Scientist: The target is a phage gp6-like head-tail connector protein from Lactobacillaceae: MTVTVEQVQTELHIDGEEEILQSLITEGQDYIRSAVDYNISIEDYEKYPLFDRAVKTYVSSYYYDRSTGVGTSKGLAMMINHLRGRMWQFADNAKPGGDNDGQN

The starting binder is an antibody Fv, numbered sequentially along each chain: VH: QVQLVQSGAEVKKPGASVKVSCKAFGYTFTDKYMHWVRQAPGQGLEWVGWIDPEDGVTNYAQKFQGRVTMTRDTSISTAYMELSRLRSDDTAVYYCARELDDLNVFDIWGQGTMVTVSS VL: DIQMTQSPSSVSASVGDRVTIACRASESLDYGLNWYQQRPGKAPQLLIYAVDDLHSGVPSRFSGSGSGTDFTLTINSLQPEDFATYYCQQSYSLPYTFGGGTKLEIK

How does it sit?

Colleague: On a mostly helical stretch of the target, from Lys74 to Trp88. VL covers the Lys74 end and reaches Arg84 and Gly85, CDR-H3 meets Met78, Asn81 and His82, and the other VH loops meet Arg86 and Trp88. All structures and binding effects here come from computation, not measurement.

Scientist: VH Trp50 rests against target Arg86. Does Trp50Gln give the target a stronger partner?

Colleague: No, an equivalent one is predicted. The pose shifts, and glutamine only grazes target Gly85 and Arg86, so the large ring seems dispensable. The starting design remains the current lead.

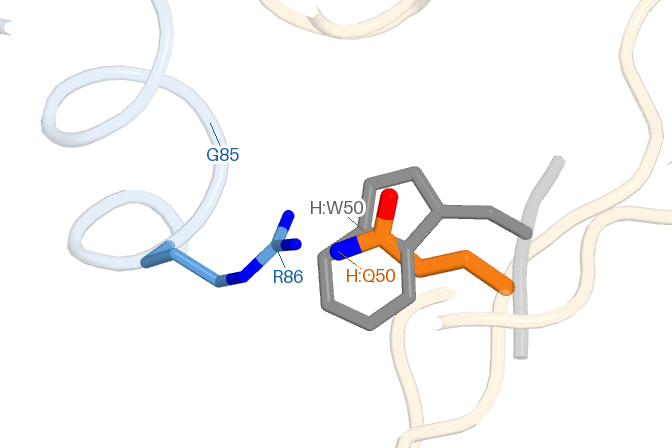
VH Trp50Gln, with the old side chain gray, the new one orange, and target Gly85 and Arg86 blue. Each close-up shows one of several predicted models, with close polar atoms joined by dashes; a bond that most other predictions lack is treated as absent in the text.

Scientist: VH Asn104 hydrogen-bonds to target Asn81 and His82, VL Leu29 brushes Asn81, and VL Tyr92 lies against Arg84 with a backbone hydrogen bond. What would you anticipate from VH Asn104Val/VL Leu29Ile/VL Tyr92Leu?

Colleague: A decline in predicted binding. No reliable pose emerges. Losing asparagine's polar group may contribute, but the replacements cannot be separated.

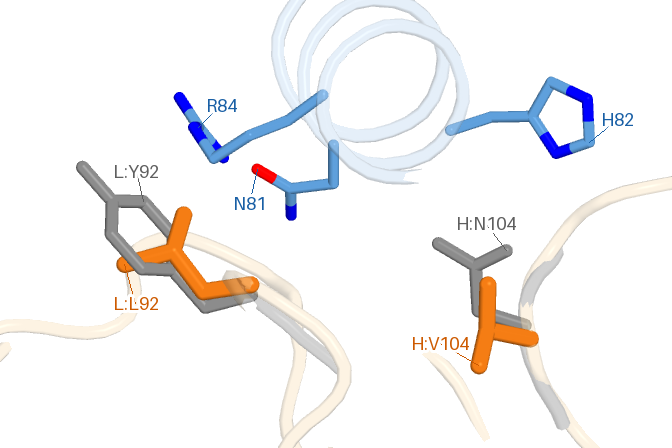
VH Asn104Val/VL Tyr92Leu overlaid on the earlier pose, with target Asn81, His82 and Arg84.

Scientist: VH Asp102 contacts target His82, including through a backbone hydrogen bond. Is Asp102Tyr an improvement or a regression?

Colleague: A predicted improvement, and it becomes the current lead. Tyrosine keeps contact with His82 and reaches target Leu50, probably covering nonpolar surface that suits aspartate poorly.

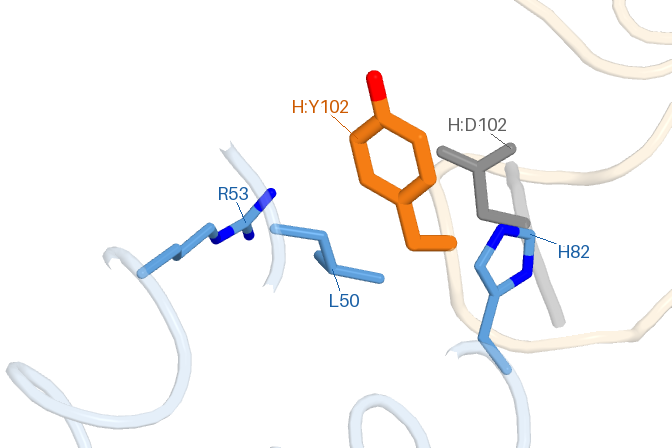
VH Asp102Tyr with target Leu50, Arg53 and His82.

Scientist: VL Ala50 sits against target Met78. Would you anticipate weaker binding from Ala50Leu?

Colleague: Yes, far weaker binding is predicted. No dependable pose remains to explain it, but extra hydrophobic bulk beside methionine is apparently not enough.

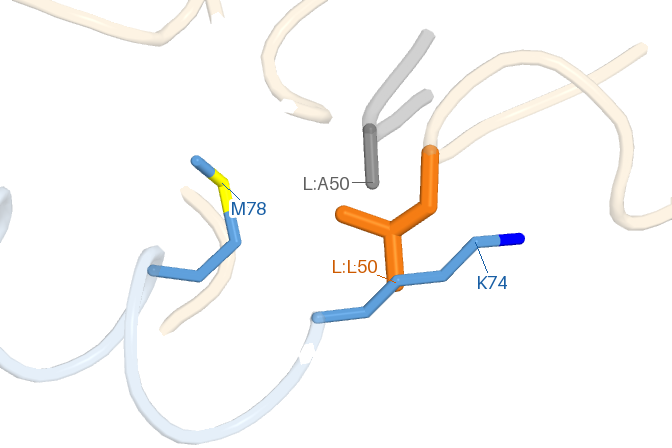
VL Ala50Leu with target Lys74 and Met78.

Scientist: VL Gly32 skims target Met78 and Asn81. Does Gly32Trp favour or disfavour binding?

Colleague: It strongly disfavours modelled binding. The complex cannot be placed with confidence; glycine may allow a close approach that tryptophan blocks.

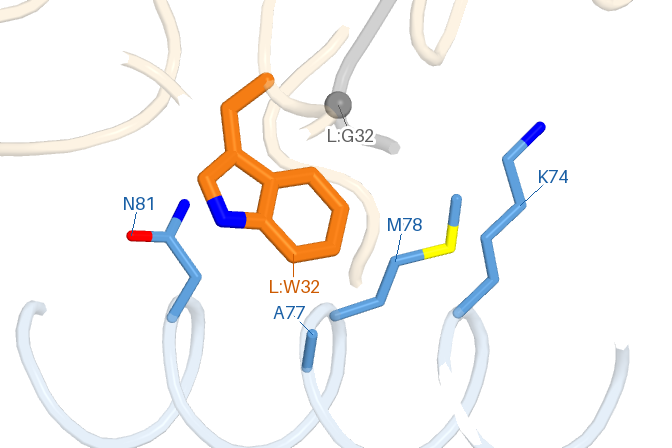
VL Gly32Trp with target Lys74, Ala77, Met78 and Asn81.

Scientist: Back at VL Ala50, beside target Met78, would you expect Ala50Tyr to help engagement?

Colleague: Yes, it is expected to help, and it joins the current lead. The pose shifts, with tyrosine lying against target Lys74 and Met78, making a backbone hydrogen bond with Lys74, and hydrogen-bonding to Asn81. A flat ring with a polar tip may fit where branched leucine cannot, although VH Glu99 and Asn104 lose their bonds to target His82.

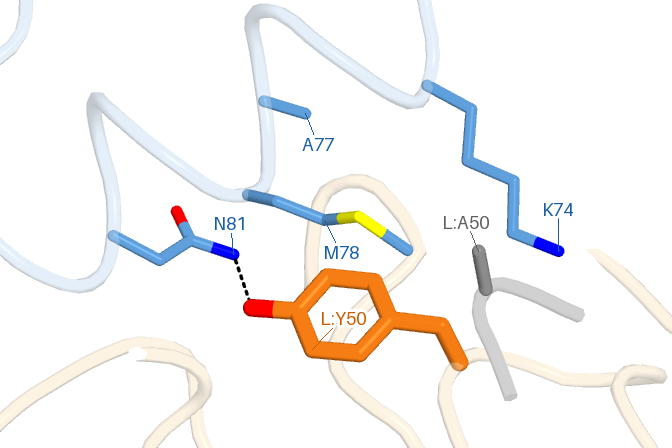
VL Ala50Tyr with target Lys74, Ala77, Met78 and Asn81.

Scientist: VH Leu103 touches target Met78, VH Asn104 bonds to the Asn81 backbone, and VL Ser91 grazes Asn81. Does VH Leu103Lys/VH Asn104Thr/VL Ser91Gly make a stronger partner?

Colleague: Yes, a stronger one is predicted, and all three carry forward. Lysine still meets Met78, threonine nestles against target Asn81 and His82, and glycine remains marginal. VH Glu99 regains its His82 bond, while VH Tyr102 reaches target Arg53 and VL Tyr49 reaches Met78. The overall fit seems better, though no single replacement can take credit.

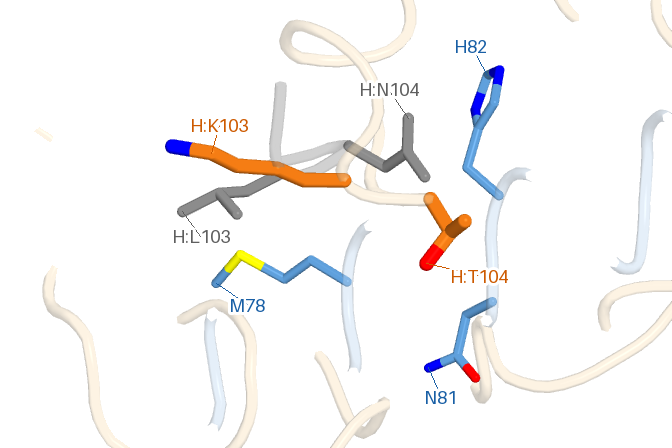
VH Leu103Lys/Asn104Thr with target Met78, Asn81 and His82.

Scientist: VL Tyr31 now leans on target Ser73 and Lys74. What would you anticipate from Tyr31Asp?

Colleague: A large predicted decline. Aspartate finds no stable contact, and VL Tyr50 loses its hydrogen bonds. The ring's packing seems more useful here than another negative charge near Lys74.

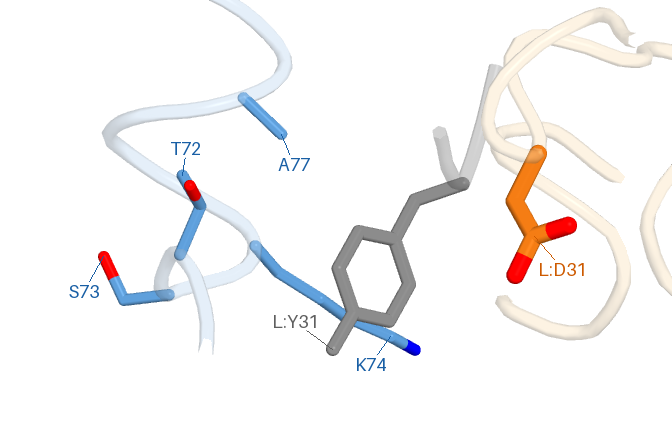
VL Tyr31Asp with target Thr72, Ser73, Lys74 and Ala77.

Scientist: VL Ser93 hardly reaches target Arg84. Is Ser93Gln an improvement or a regression?

Colleague: Neither; it is predicted to perform on par and is not kept. Glutamine stays just as peripheral, which probably explains it.

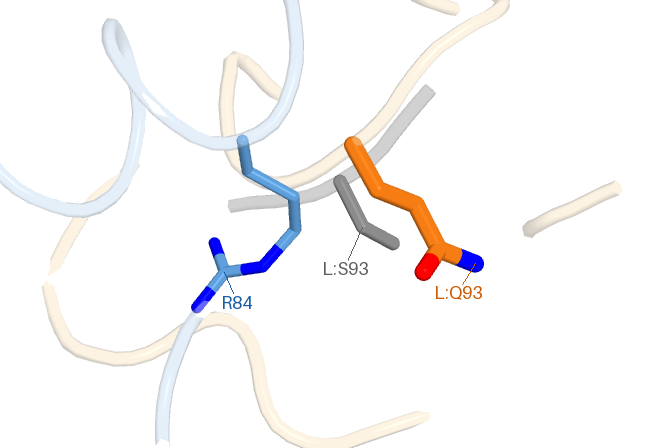
VL Ser93Gln with target Arg84.

Scientist: In VL, Tyr31 meets target Ser73 and Lys74, Tyr50 holds Lys74, Met78 and Asn81, and Ser93 grazes Arg84. Would Tyr31Gln/Tyr50Asn/Ser93Asn bind less well?

Colleague: Yes, weaker binding is expected. All three still touch the target, but position 50 loses its Asn81 bond, and the Arg53 contact of VH Tyr102 and Met78 contact of VL Tyr49 disappear. Amides may fill this surface less well than rings.

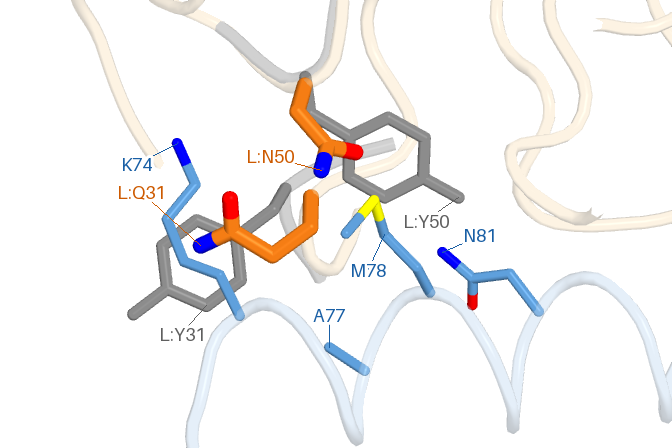
VL Tyr31Gln/Tyr50Asn with target Lys74, Ala77, Met78 and Asn81, the old binder overlaid on the new pose.

Scientist: VH Asn59 contacts target Trp88, VL Tyr49 contacts Met78, and VL Asp53 forms a salt bridge with Lys74. Does VH Asn59Tyr/VL Tyr49Lys/VL Asp53Glu favour or disfavour binding?

Colleague: It heavily disfavours predicted binding. The new tyrosine still meets Trp88, but lysine has no lasting contact and glutamate only brushes Lys74. The VL losses may matter, though this candidate isolates neither.

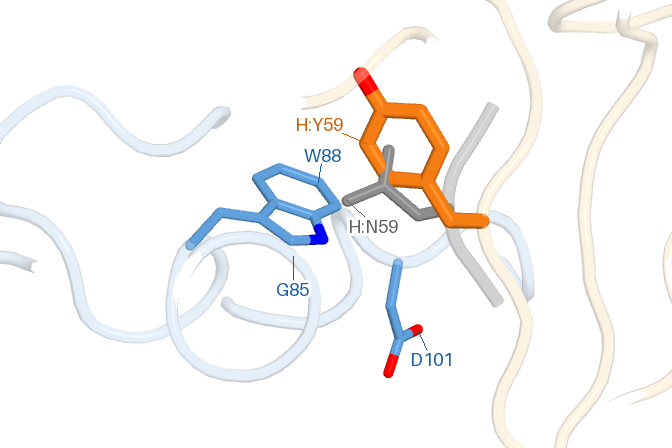
VH Asn59Tyr with target Gly85, Trp88 and Asp101.

Scientist: VH Glu99 hydrogen-bonds to target His82. Would you expect Glu99Gln to help?

Colleague: No, modelled engagement seems unaffected, so glutamate stays. Glutamine keeps the bond, suggesting that the charge is unnecessary.

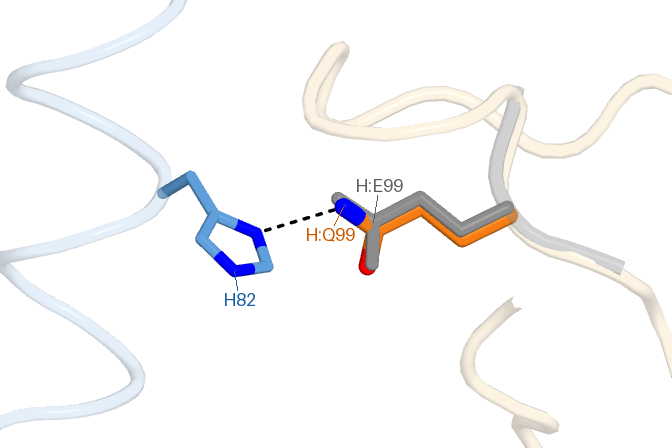
VH Glu99Gln with target His82.

Scientist: VH Gly56 has no consistent target contact. Does Gly56His make a stronger partner?

Colleague: No, an equivalent one is predicted, and glycine stays. Histidine finds no partner either, presumably being too far away.

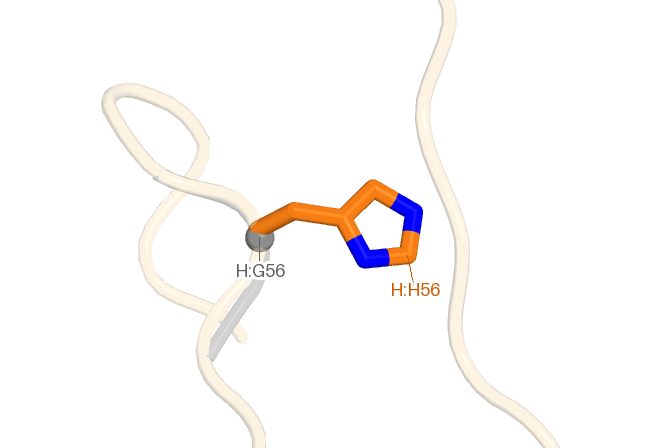
VH Gly56His, with no target residue close enough to draw.

Scientist: VH Asn59 touches target Trp88, VH Tyr102 spans Leu50, Arg53, Met78, Met79 and His82, and VL Gly91 skims Asn81. What would you anticipate from VH Asn59Tyr/VH Tyr102Gln/VL Gly91Leu?

Colleague: A steep predicted decline. Glutamine keeps Leu50 and bonds to Arg53 but gives up both methionines and His82, while the other replaced positions keep their contacts. Packing around target Arg86 also thins. The missing ring is a plausible cause, though not an isolated one.

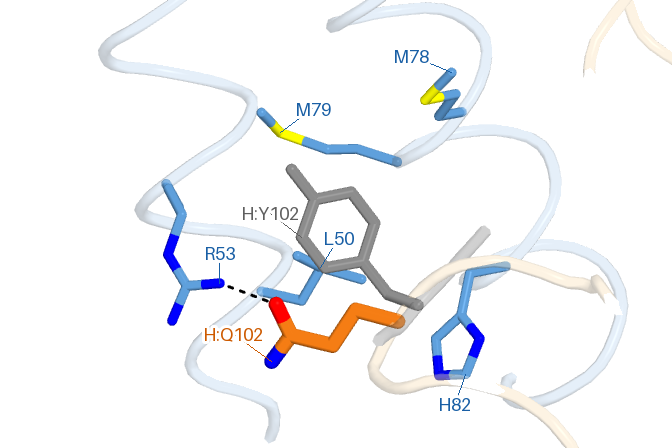
VH Tyr102Gln with target Leu50, Arg53, Met78, Met79 and His82.

Scientist: Returning to VH Glu99 and its bond to target His82, is Glu99Tyr an improvement or a regression?

Colleague: A large predicted regression, with no trustworthy pose. Since glutamine is tolerated, bulk is a likelier problem than lost charge.

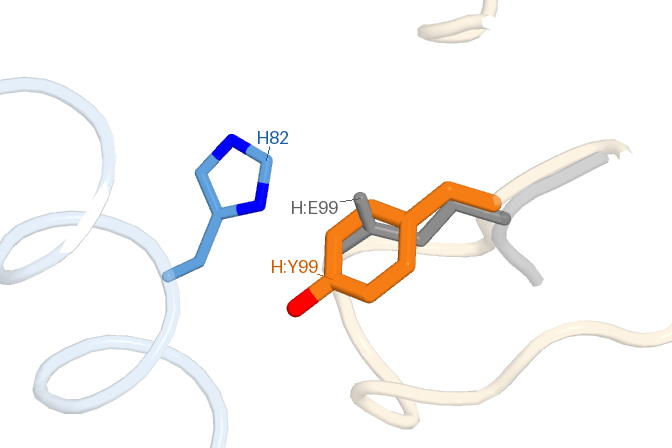
VH Glu99Tyr overlaid on the earlier pose, with target His82.

Scientist: VH Trp50 rests on target Arg86, VH Asp52 forms a salt bridge with it, and VL Asp53 pairs with Lys74. Would VH Trp50Tyr/VH Asp52Trp/VL Asp53Tyr bind less well?

Colleague: Yes, much weaker binding is expected. The pose is uncertain, but trading salt bridges for bulky rings at both ends of the site could be responsible.

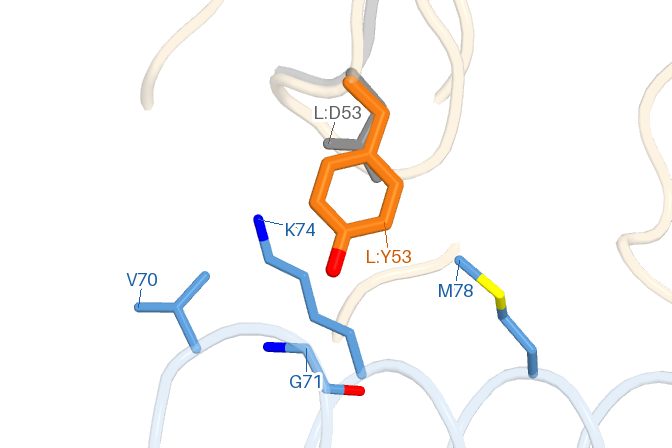
VL Asp53Tyr with target Val70, Gly71, Lys74 and Met78.

Scientist: Does VL Asp53Glu alone, at that salt bridge with target Lys74, favour or disfavour binding?

Colleague: Neither, by prediction, so aspartate stays. Glutamate keeps the bridge and lies against the lysine, so either acid seems to serve. The earlier candidate containing it probably suffers from VH Asn59Tyr, VL Tyr49Lys or the combination.

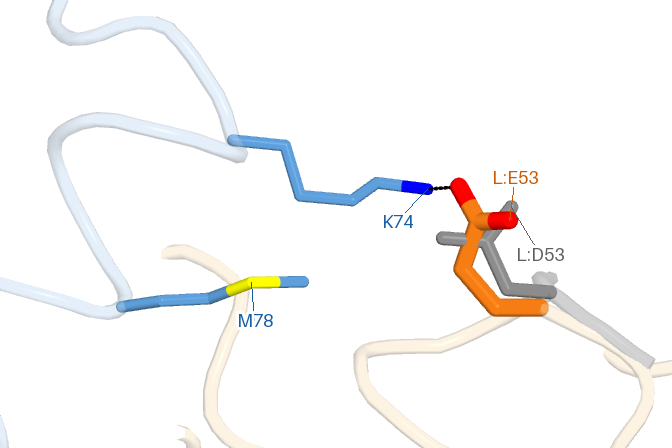
VL Asp53Glu with target Lys74 and Met78.

Scientist: VL Tyr92 lies along target Arg84 with a backbone hydrogen bond. Would you expect Tyr92Glu to help?

Colleague: No, it is predicted to hinder engagement. Glutamate leaves Arg84 and touches target Asn81. This arginine apparently suits a ring better than an opposite charge at this position.

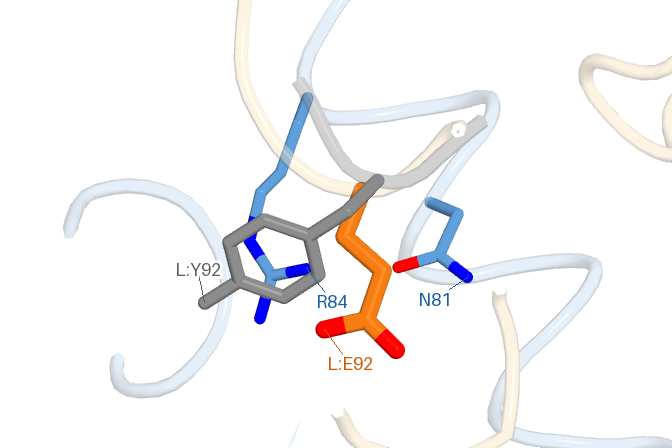
VL Tyr92Glu with target Asn81 and Arg84.

Scientist: Which design is best overall?

Colleague: The one carrying VH Asp102Tyr/Leu103Lys/Asn104Thr and VL Ala50Tyr/Ser91Gly, with a confidently modelled interface and far better predicted binding than the start: VH: QVQLVQSGAEVKKPGASVKVSCKAFGYTFTDKYMHWVRQAPGQGLEWVGWIDPEDGVTNYAQKFQGRVTMTRDTSISTAYMELSRLRSDDTAVYYCARELDYKTVFDIWGQGTMVTVSS VL: DIQMTQSPSSVSASVGDRVTIACRASESLDYGLNWYQQRPGKAPQLLIYYVDDLHSGVPSRFSGSGSGTDFTLTINSLQPEDFATYYCQQGYSLPYTFGGGTKLEIK

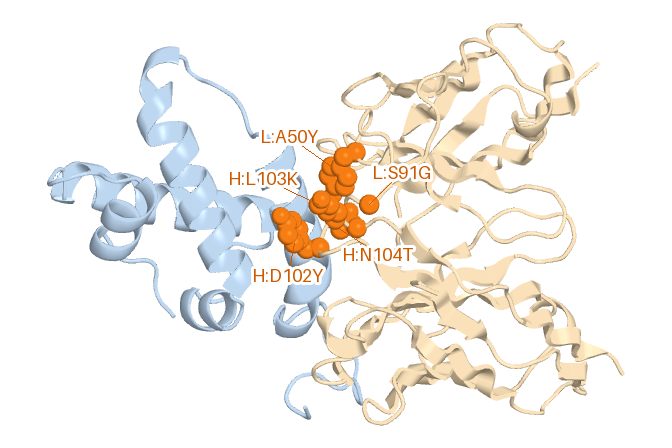
The final complex, with the target pale blue, the binder pale orange and side chains that differ from the start as orange spheres.

Scientist: What does this target want from a binder?

Colleague: The predictions favour tyrosines around target Met78: VH Tyr102 extending to Leu50 and His82, and VL Tyr50 linking Lys74 and Asn81. They also favour keeping rings at VL 31 and 92, against target Lys74 and Arg84, and glutamate or glutamine at VH 99 for His82. VH Lys103, VH Thr104 and VL Gly91 are supported only as a set. Acids flank the modelled site, with VL 52 and 53 pairing with target Lys74, and VH 52 and 55 with Arg86.

They disfavour large rings at VL 32 and VH 99, leucine at VL 50, and swapping a well-packed tyrosine for an acid just because a positive target residue is nearby.